# An antibody against the helical face of the BAZ1A bromodomain

A phenylalanine sits among polar and acidic neighbours on a helical face of the bromodomain of BAZ1A (UniProt Q9NRL2). That face was the site for the antibody Fv described here. All structures and effects on binding were computed, and none was measured.

Target sequence: GGVHELSAFEQLVVELVRHDDSWPFLKLVSKIQVPDYYDIIKKPIALNIIREKVNKCEYKLASEFIDDIELMFSNCFEYNPRNTSEAKAGTRLQAFFHIQAQKL

Starting design: VH: QVQLQESGPGLVKPSQTLSLTCTVSGGSIDAGYYWHWIRQHPGKGLEWIGHIHYSGRTDYNPSLKSLVTISADTSKNQFSLKLSSVTAADTAVYYCARGPYTSDHYYMDVWGQGTTVTVSS VL: DIQMTQSPSSVSASVGDRVTITCKASQSISSYVAWYQQKPGKAPEPLIYAASYLYSGVPSRFSGSGSGTDFTLTISSLQPEDFATYYCQQANSFPLTFGQGTKLEIK

Co-folded model of the target and the binder:
Amino acid sequence: GGVHELSAFEQLVVELVRHDDSWPFLKLVSKIQVPDYYDIIKKPIALNIIREKVNKCEYKLASEFIDDIELMFSNCFEYNPRNTSEAKAGTRLQAFFHIQAQKL
Amino acid sequence: QVQLQESGPGLVKPSQTLSLTCTVSGGSIDAGYYWHWIRQHPGKGLEWIGHIHYSGRTDYNPSLKSLVTISADTSKNQFSLKLSSVTAADTAVYYCARGPYTSDHYYMDVWGQGTTVTVSS
Amino acid sequence: DIQMTQSPSSVSASVGDRVTITCKASQSISSYVAWYQQKPGKAPEPLIYAASYLYSGVPSRFSGSGSGTDFTLTISSLQPEDFATYYCQQANSFPLTFGQGTKLEIK
Repeated sequence: GGVHELSAFEQLVVELVRHDDSWPFLKLVSKIQVPDYYDIIKKPIALNIIREKVNKCEYKLASEFIDDIELMFSNCFEYNPRNTSEAKAGTRLQAFFHIQAQKL
Repeated sequence: QVQLQESGPGLVKPSQTLSLTCTVSGGSIDAGYYWHWIRQHPGKGLEWIGHIHYSGRTDYNPSLKSLVTISADTSKNQFSLKLSSVTAADTAVYYCARGPYTSDHYYMDVWGQGTTVTVSS
Repeated sequence: DIQMTQSPSSVSASVGDRVTITCKASQSISSYVAWYQQKPGKAPEPLIYAASYLYSGVPSRFSGSGSGTDFTLTISSLQPEDFATYYCQQANSFPLTFGQGTKLEIK
């Protein structure tokens, strides 16, 4: 979208990064530390990558931006069992995102 | 803007397999969503059939257990419903819908227009 | 399965009236309730998620409340376009289930 949409995307990504539950999503999961992650997750993504895509104006539609963020959460829930700290953080951050995304 | 559109035959004979396809436009089926099938019976209201995530994860209504298969074709940006051994009780309007993929709660934020299926001799 | 019981089954009301529709779950579902509006011949349209949050574009005269087993949808001042059937949905566990609907008709 236009300049106004790009500013809204950046503002939302900043809010996500600042949230206490952002820690599992800040950067891509390390293959060295978690060797099987990329065997299970075929479309990896993280907040730093999404923010870079916003900075480079790679999102043409709000739906593309939203879809990347939802992909990030679905990767978390696919890889991590429900009782893990990662899944619980994801659940809380996704709820926050759903509220903030209404402003788009 | 994401849009969902159901397609398939409107008339199916008893004991046959009902096959429906939902075509997604303005978005991608391999994004982080559940893709649902819901039906609405005359006079009985709405019934959730099941859903699929592009990773292959499915959940089905236990009342339909071995009769239902939901599948996805990412190359066509479509997902499909097959319901075997249909009876008159399967006459309904069938909707596809999507909702965010979550760990423990499931809302439907986009719905298709619906397609009427009649099961009759 | 979690049963969702709506009341009333139908409501006859006038433009400008305040209407409250209730939905009761057969067991606790936290705040995991959605509400949908359906006009004749149309698909359901989302109104509310998580008991009280409005989807974008939904008029502010709609509100939702509740947690646990008892939930309400309120329309503070009815408009002509609000005459429709309303459904609640529990979003807590599979199978996902809907209330039987409340038909809101013009008086």

Numbering is sequential along each chain. Binder residues are marked VH or VL, and unmarked residues belong to the target.

In the starting model, VH Tyr101 and VH Ser103 of CDR-H3 lay against that phenylalanine, Phe77. In CDR-H1, VH Asp30 formed a salt bridge with Lys43, and VH Tyr33 hydrogen-bonded to Asp67. VL Tyr49 and VL Tyr53 reached His98 and Ile99, respectively.

## The heavy-chain loops along the acidic helix

The first trial was VH Gly27His + VH Tyr106Glu. The CDR-H1 glycine had grazed Asp67, and the CDR-H3 tyrosine had grazed Arg82. The pair was predicted to make the antibody bind far worse, and no reliable complex emerged. Losing either a flexible glycine or an aromatic ring may have disturbed a loop, but I couldn't separate the two.

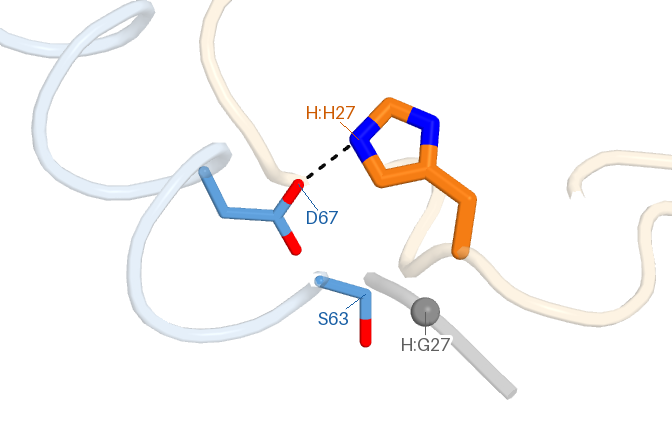
VH Gly27His with Ser63 and Asp67, showing the old residue in gray, the new in orange and target residues in blue. These views use one predicted model apiece and draw its polar contacts as dashes; the text goes by what most predictions agree on, which may be fewer bonds.

Next came VH Gly32Arg, at a CDR-H1 position that had brushed Asp67, Glu70, Leu71 and Ser74. I'd call it a heavy loser for predicted binding. The antibody could no longer be placed with confidence. Arginine complements acids in principle, but there was probably no room for it so close to the helix.

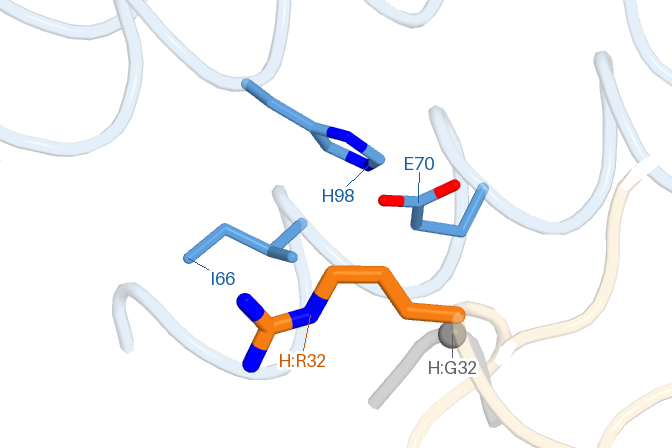
VH Gly32Arg with Ile66, Glu70 and His98, the old binder superimposed on the new pose.

In CDR-H2, VH His51Ser + VH His53Tyr replaced two histidines, the first without lasting target contact and the second just reaching Ser74 and Glu78. Introducing them raised the predicted affinity, and this became the best design so far. VH Tyr53 rested against both residues and hydrogen-bonded to Ser74, while VH Ser51 stayed out of contact. Tyrosine's longer reach plausibly helped, though the serine may have contributed indirectly.

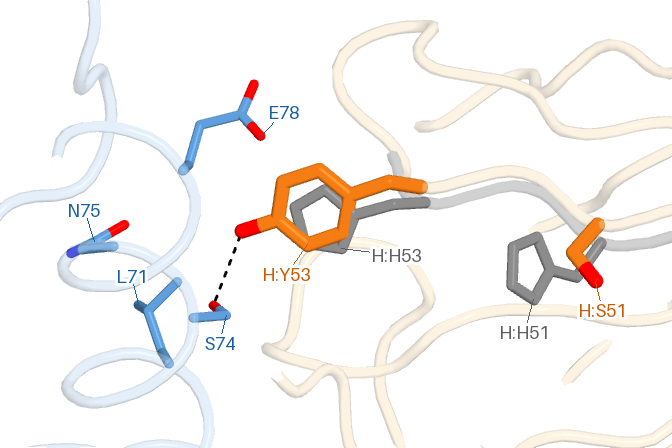
VH His51Ser + VH His53Tyr with Leu71, Ser74, Asn75 and Glu78.

## CDR-H1 around Lys43 and Asp67

VH Asp30Lys reversed the charge of a residue that had held Lys43 through a salt bridge, packing and a backbone hydrogen bond. In the model it made the antibody bind far worse, leaving no trustworthy pose. The likely cause was that an attractive pair had become two repelling lysines.

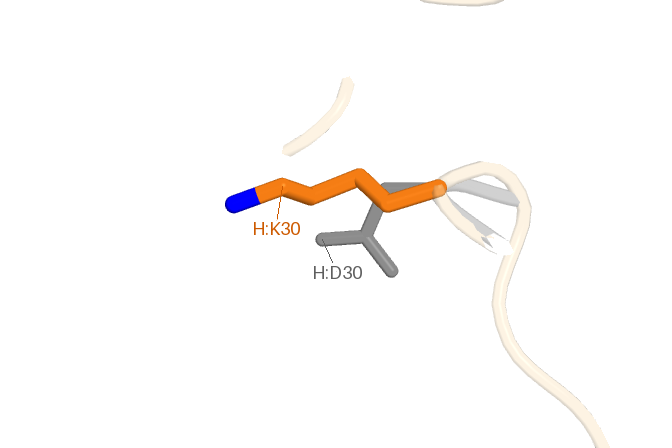
VH Asp30Lys, with the old binder superimposed on the new pose.

VH Ala31Tyr + VL Ser31Tyr enlarged two small residues. The alanine had sat against Asp67, while the CDR-L1 serine had no regular partner. I'd call the pair a loser for predicted binding. VH Tyr31 spread over Lys43, Asp67, Asp68 and Leu71 and hydrogen-bonded to Asp68, whereas VL Tyr31 found no partner. Contacts also appeared at Ser63 and Gln94, but VH Asp30 lost its packing against Lys43, and VH Pro100 came away from Glu70 and His98. The new contacts may have come at the expense of better ones.

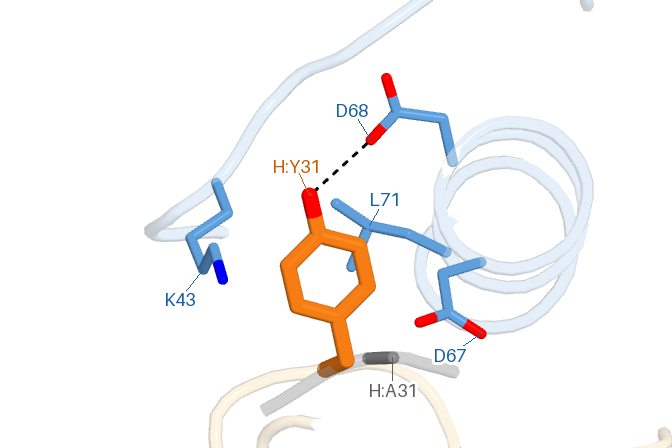
VH Ala31Tyr with Lys43, Asp67, Asp68 and Leu71.

VH Ala31Tyr + VH Tyr34Thr again replaced the alanine beside Asp67, this time along with a nearby tyrosine that made no sustained target contact. Introducing this pair raised the computed affinity, and both replacements were kept. VH Tyr31 lay against Lys43 and Asp67, and VH Tyr54 gained hydrogen bonds to the backbone of Ser74 and Asn75. VH Asp30 gave up its packing and backbone bond to Lys43, and VH Tyr53 its bond to Ser74. The effect of VH Tyr31 could not be read apart from its companions; perhaps the smaller threonine let the loops settle around it.

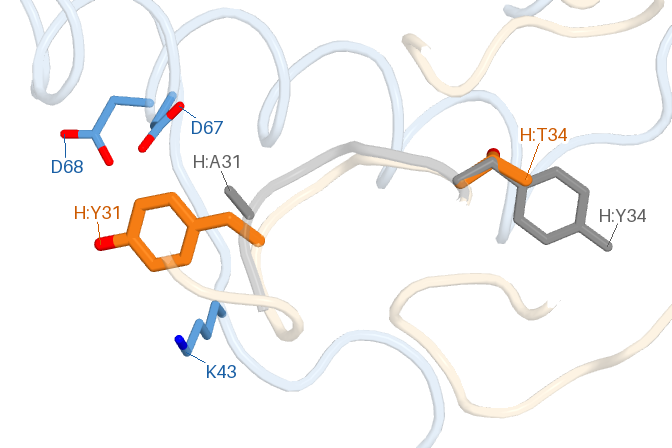
VH Ala31Tyr + VH Tyr34Thr with Lys43, Asp67 and Asp68.

VH Tyr33Lys + VL Tyr53Ile exchanged two interface rings. The first had hydrogen-bonded to Asp67 and leaned on it and Glu70, while the second, in CDR-L2, had covered Ile99. Together they made modelled binding far worse, with no dependable pose to inspect. A positive charge near the acids apparently could not make up for the lost rings, though either loss might have dominated.

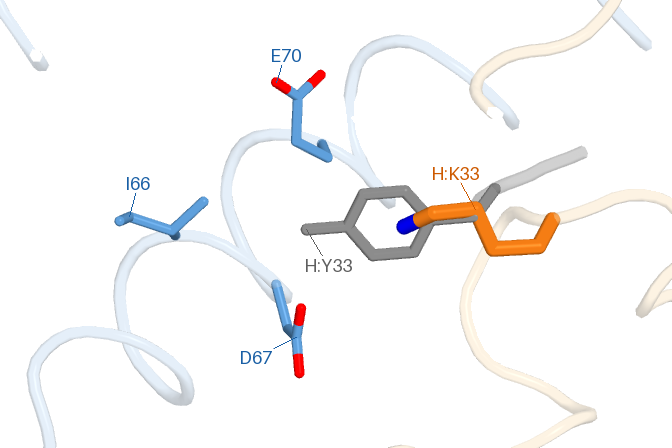
VH Tyr33Lys with Ile66, Asp67 and Glu70.

## The rim of the interface

VH Ile29Val + VL Ala50Ser altered CDR-H1 and CDR-L2 residues that had no persistent contact with the target. I'd call it a probable loser for predicted binding, and it was dropped. Neither new residue engaged the target, although the backbone of VH Gly32 gained a hydrogen bond to Ser74. The contacts did not explain the result.

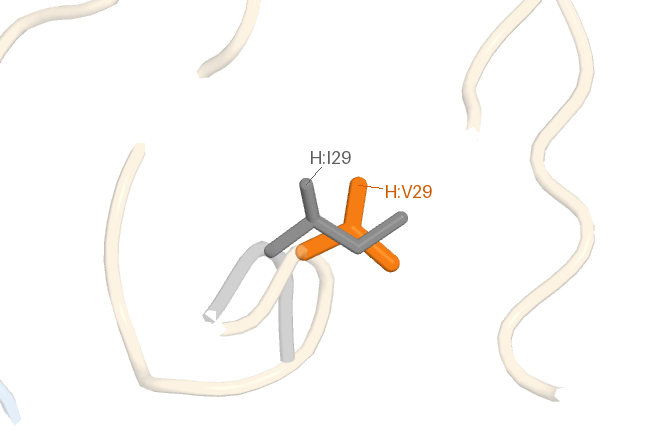
VH Ile29Val in close-up.

VH His105Asn + VL Ala50Ser paired the same light-chain replacement with one in CDR-H3, where the histidine had skimmed Thr91. Introducing them raised the expected affinity, and both were carried forward. Neither new side chain held the target, but VH Tyr107 gained a hydrogen bond to His98. I suspected an indirect adjustment of CDR-H3, to which either replacement could have contributed.

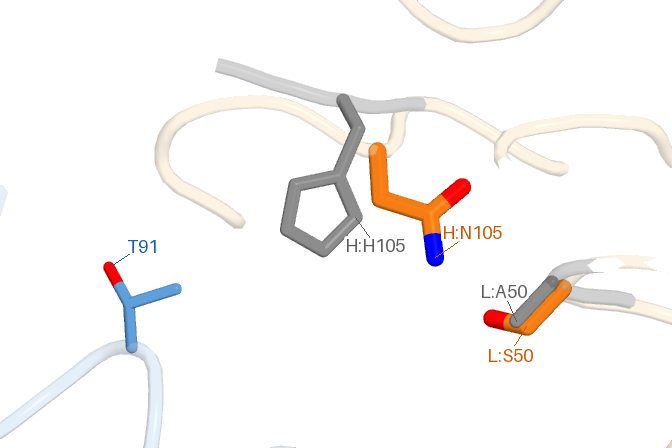
VH His105Asn + VL Ala50Ser with Thr91.

VH Asp59Glu + VH Asn105His + VL Asn92Asp changed CDR-H2, CDR-H3 and CDR-L3 at positions without stable target contacts. The combination was predicted to make the antibody bind slightly worse. The new residues also stayed clear, but VH Tyr107 and VL Tyr49 both lost their hydrogen bonds to His98, which may account for the small cost.

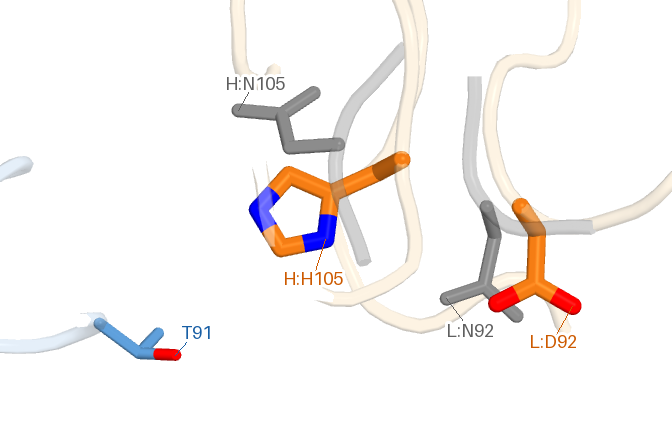
VH Asn105His + VL Asn92Asp with Thr91.

VH Ser28Asn + VH Asp59Glu + VH Asn105His repeated two of those replacements with one in CDR-H1; none of the old residues had a steady partner. I'd call this a slight loser in the predictions. The new residues found no partners either. VH Arg57 came against Glu78, but the bond from VH Tyr107 to His98 vanished again, suggesting a link to the restored histidine.

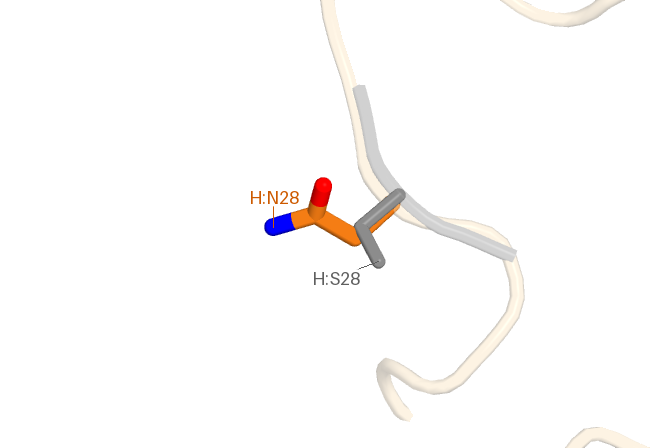
VH Ser28Asn in close-up.

## CDR-H3 from Phe77 to His98

VH Tyr101Leu + VH Ser103Val changed both residues lying on Phe77. The tyrosine had also touched Ser74 and hydrogen-bonded to Glu78, and the serine had bonded to Thr91. Introducing the aliphatic pair lowered the predicted affinity. Both still met Phe77, VH Leu101 retained the Ser74 contact and a backbone bond to Gln94, and VH Val103 reached Arg82. Both side-chain hydrogen bonds were gone, however, so hydrophobic cover alone seemed a poor match for the polar surroundings.

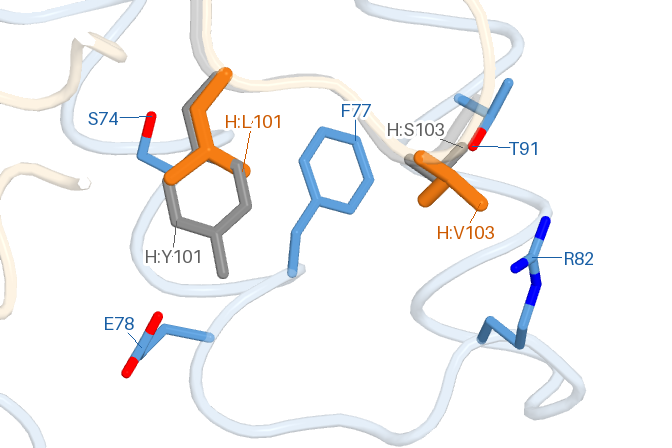
VH Tyr101Leu + VH Ser103Val with Ser74, Phe77, Glu78, Arg82 and Thr91.

VH Asp59Glu + VH Ser103Gly + VL Ser31Asp removed the serine that touched Phe77 and Thr91 and altered two positions away from the target. The antibody was predicted to bind about as well as before, so the best design so far stood. VH Gly103 lost both contacts but made a backbone hydrogen bond to Arg82, possibly an even trade.

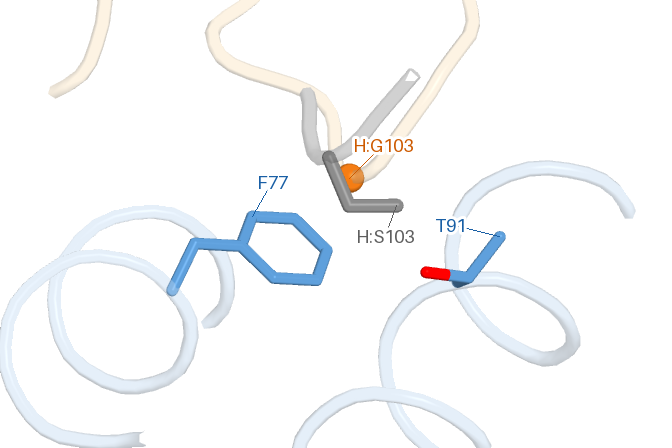
VH Ser103Gly with Phe77 and Thr91.

VH Asn105His + VL Ser31Tyr revisited two residues with no lasting hold on the target. I'd call it a loser for computed binding. Neither newcomer made steady contact, and the hydrogen bonds from VH Tyr107 and VL Tyr49 to His98 disappeared. Every trial restoring this histidine had lost the VH Tyr107 bond, and the greater drop here suggested an added cost from VL Tyr31, though neither replacement was tested alone.

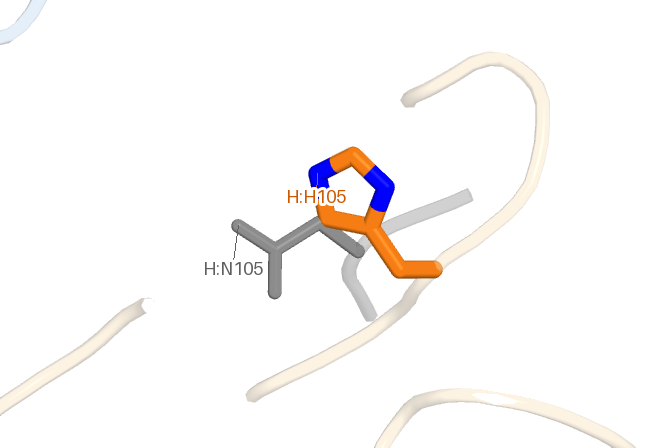
VH Asn105His in close-up.

## The whole interface

The best design overall carried VH Ala31Tyr + VH Tyr34Thr + VH His51Ser + VH His53Tyr + VH His105Asn + VL Ala50Ser. It was predicted to bind far better than the starting antibody, with a confidently modelled interface.

Final design: VH: QVQLQESGPGLVKPSQTLSLTCTVSGGSIDYGYTWHWIRQHPGKGLEWIGSIYYSGRTDYNPSLKSLVTISADTSKNQFSLKLSSVTAADTAVYYCARGPYTSDNYYMDVWGQGTTVTVSS VL: DIQMTQSPSSVSASVGDRVTITCKASQSISSYVAWYQQKPGKAPEPLIYSASYLYSGVPSRFSGSGSGTDFTLTISSLQPEDFATYYCQQANSFPLTFGQGTKLEIK

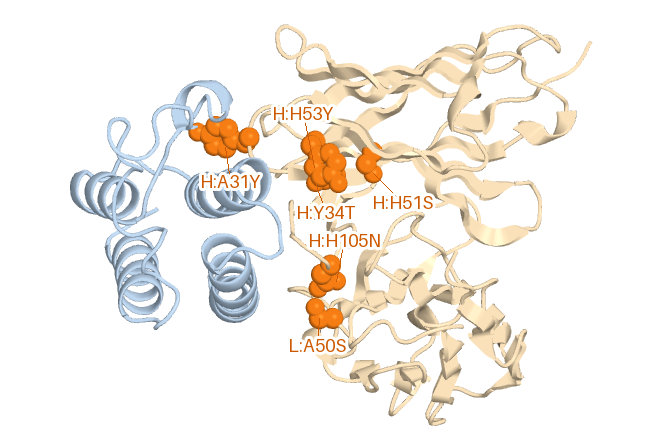
The final complex, with the target in pale blue, the binder in pale orange and side chains that differ from the start as orange spheres.

The predictions favored tyrosines that both pack and hydrogen-bond, flanked by complementary charges. At one end, that meant an acid at VH 30 for Lys43, with VH Tyr31 and VH Tyr33 over Asp67 and its acidic neighbours. In the middle, VH Tyr54 and VH Tyr101 covered the stretch from Leu71 to Glu78, while VH Ser55 hydrogen-bonded to Glu78 and VH Arg57 formed a salt bridge with it. Beside Phe77, VH 103 accepted serine or, in one combination, glycine. At the other end, VH Tyr107, VL Tyr49 and VL Tyr53 held His98, Ile99 and Gln102, and designs fared better with asparagine than histidine at VH 105, just outside the contact surface.

The predictions argued against a bulky residue such as arginine at VH 32 and a positive charge at VH 30. Less directly, because these came only in combinations, they disfavored trading interface tyrosines for aliphatic or basic residues, putting tyrosine at VL 31, and pairing VH His27 with VH Glu106.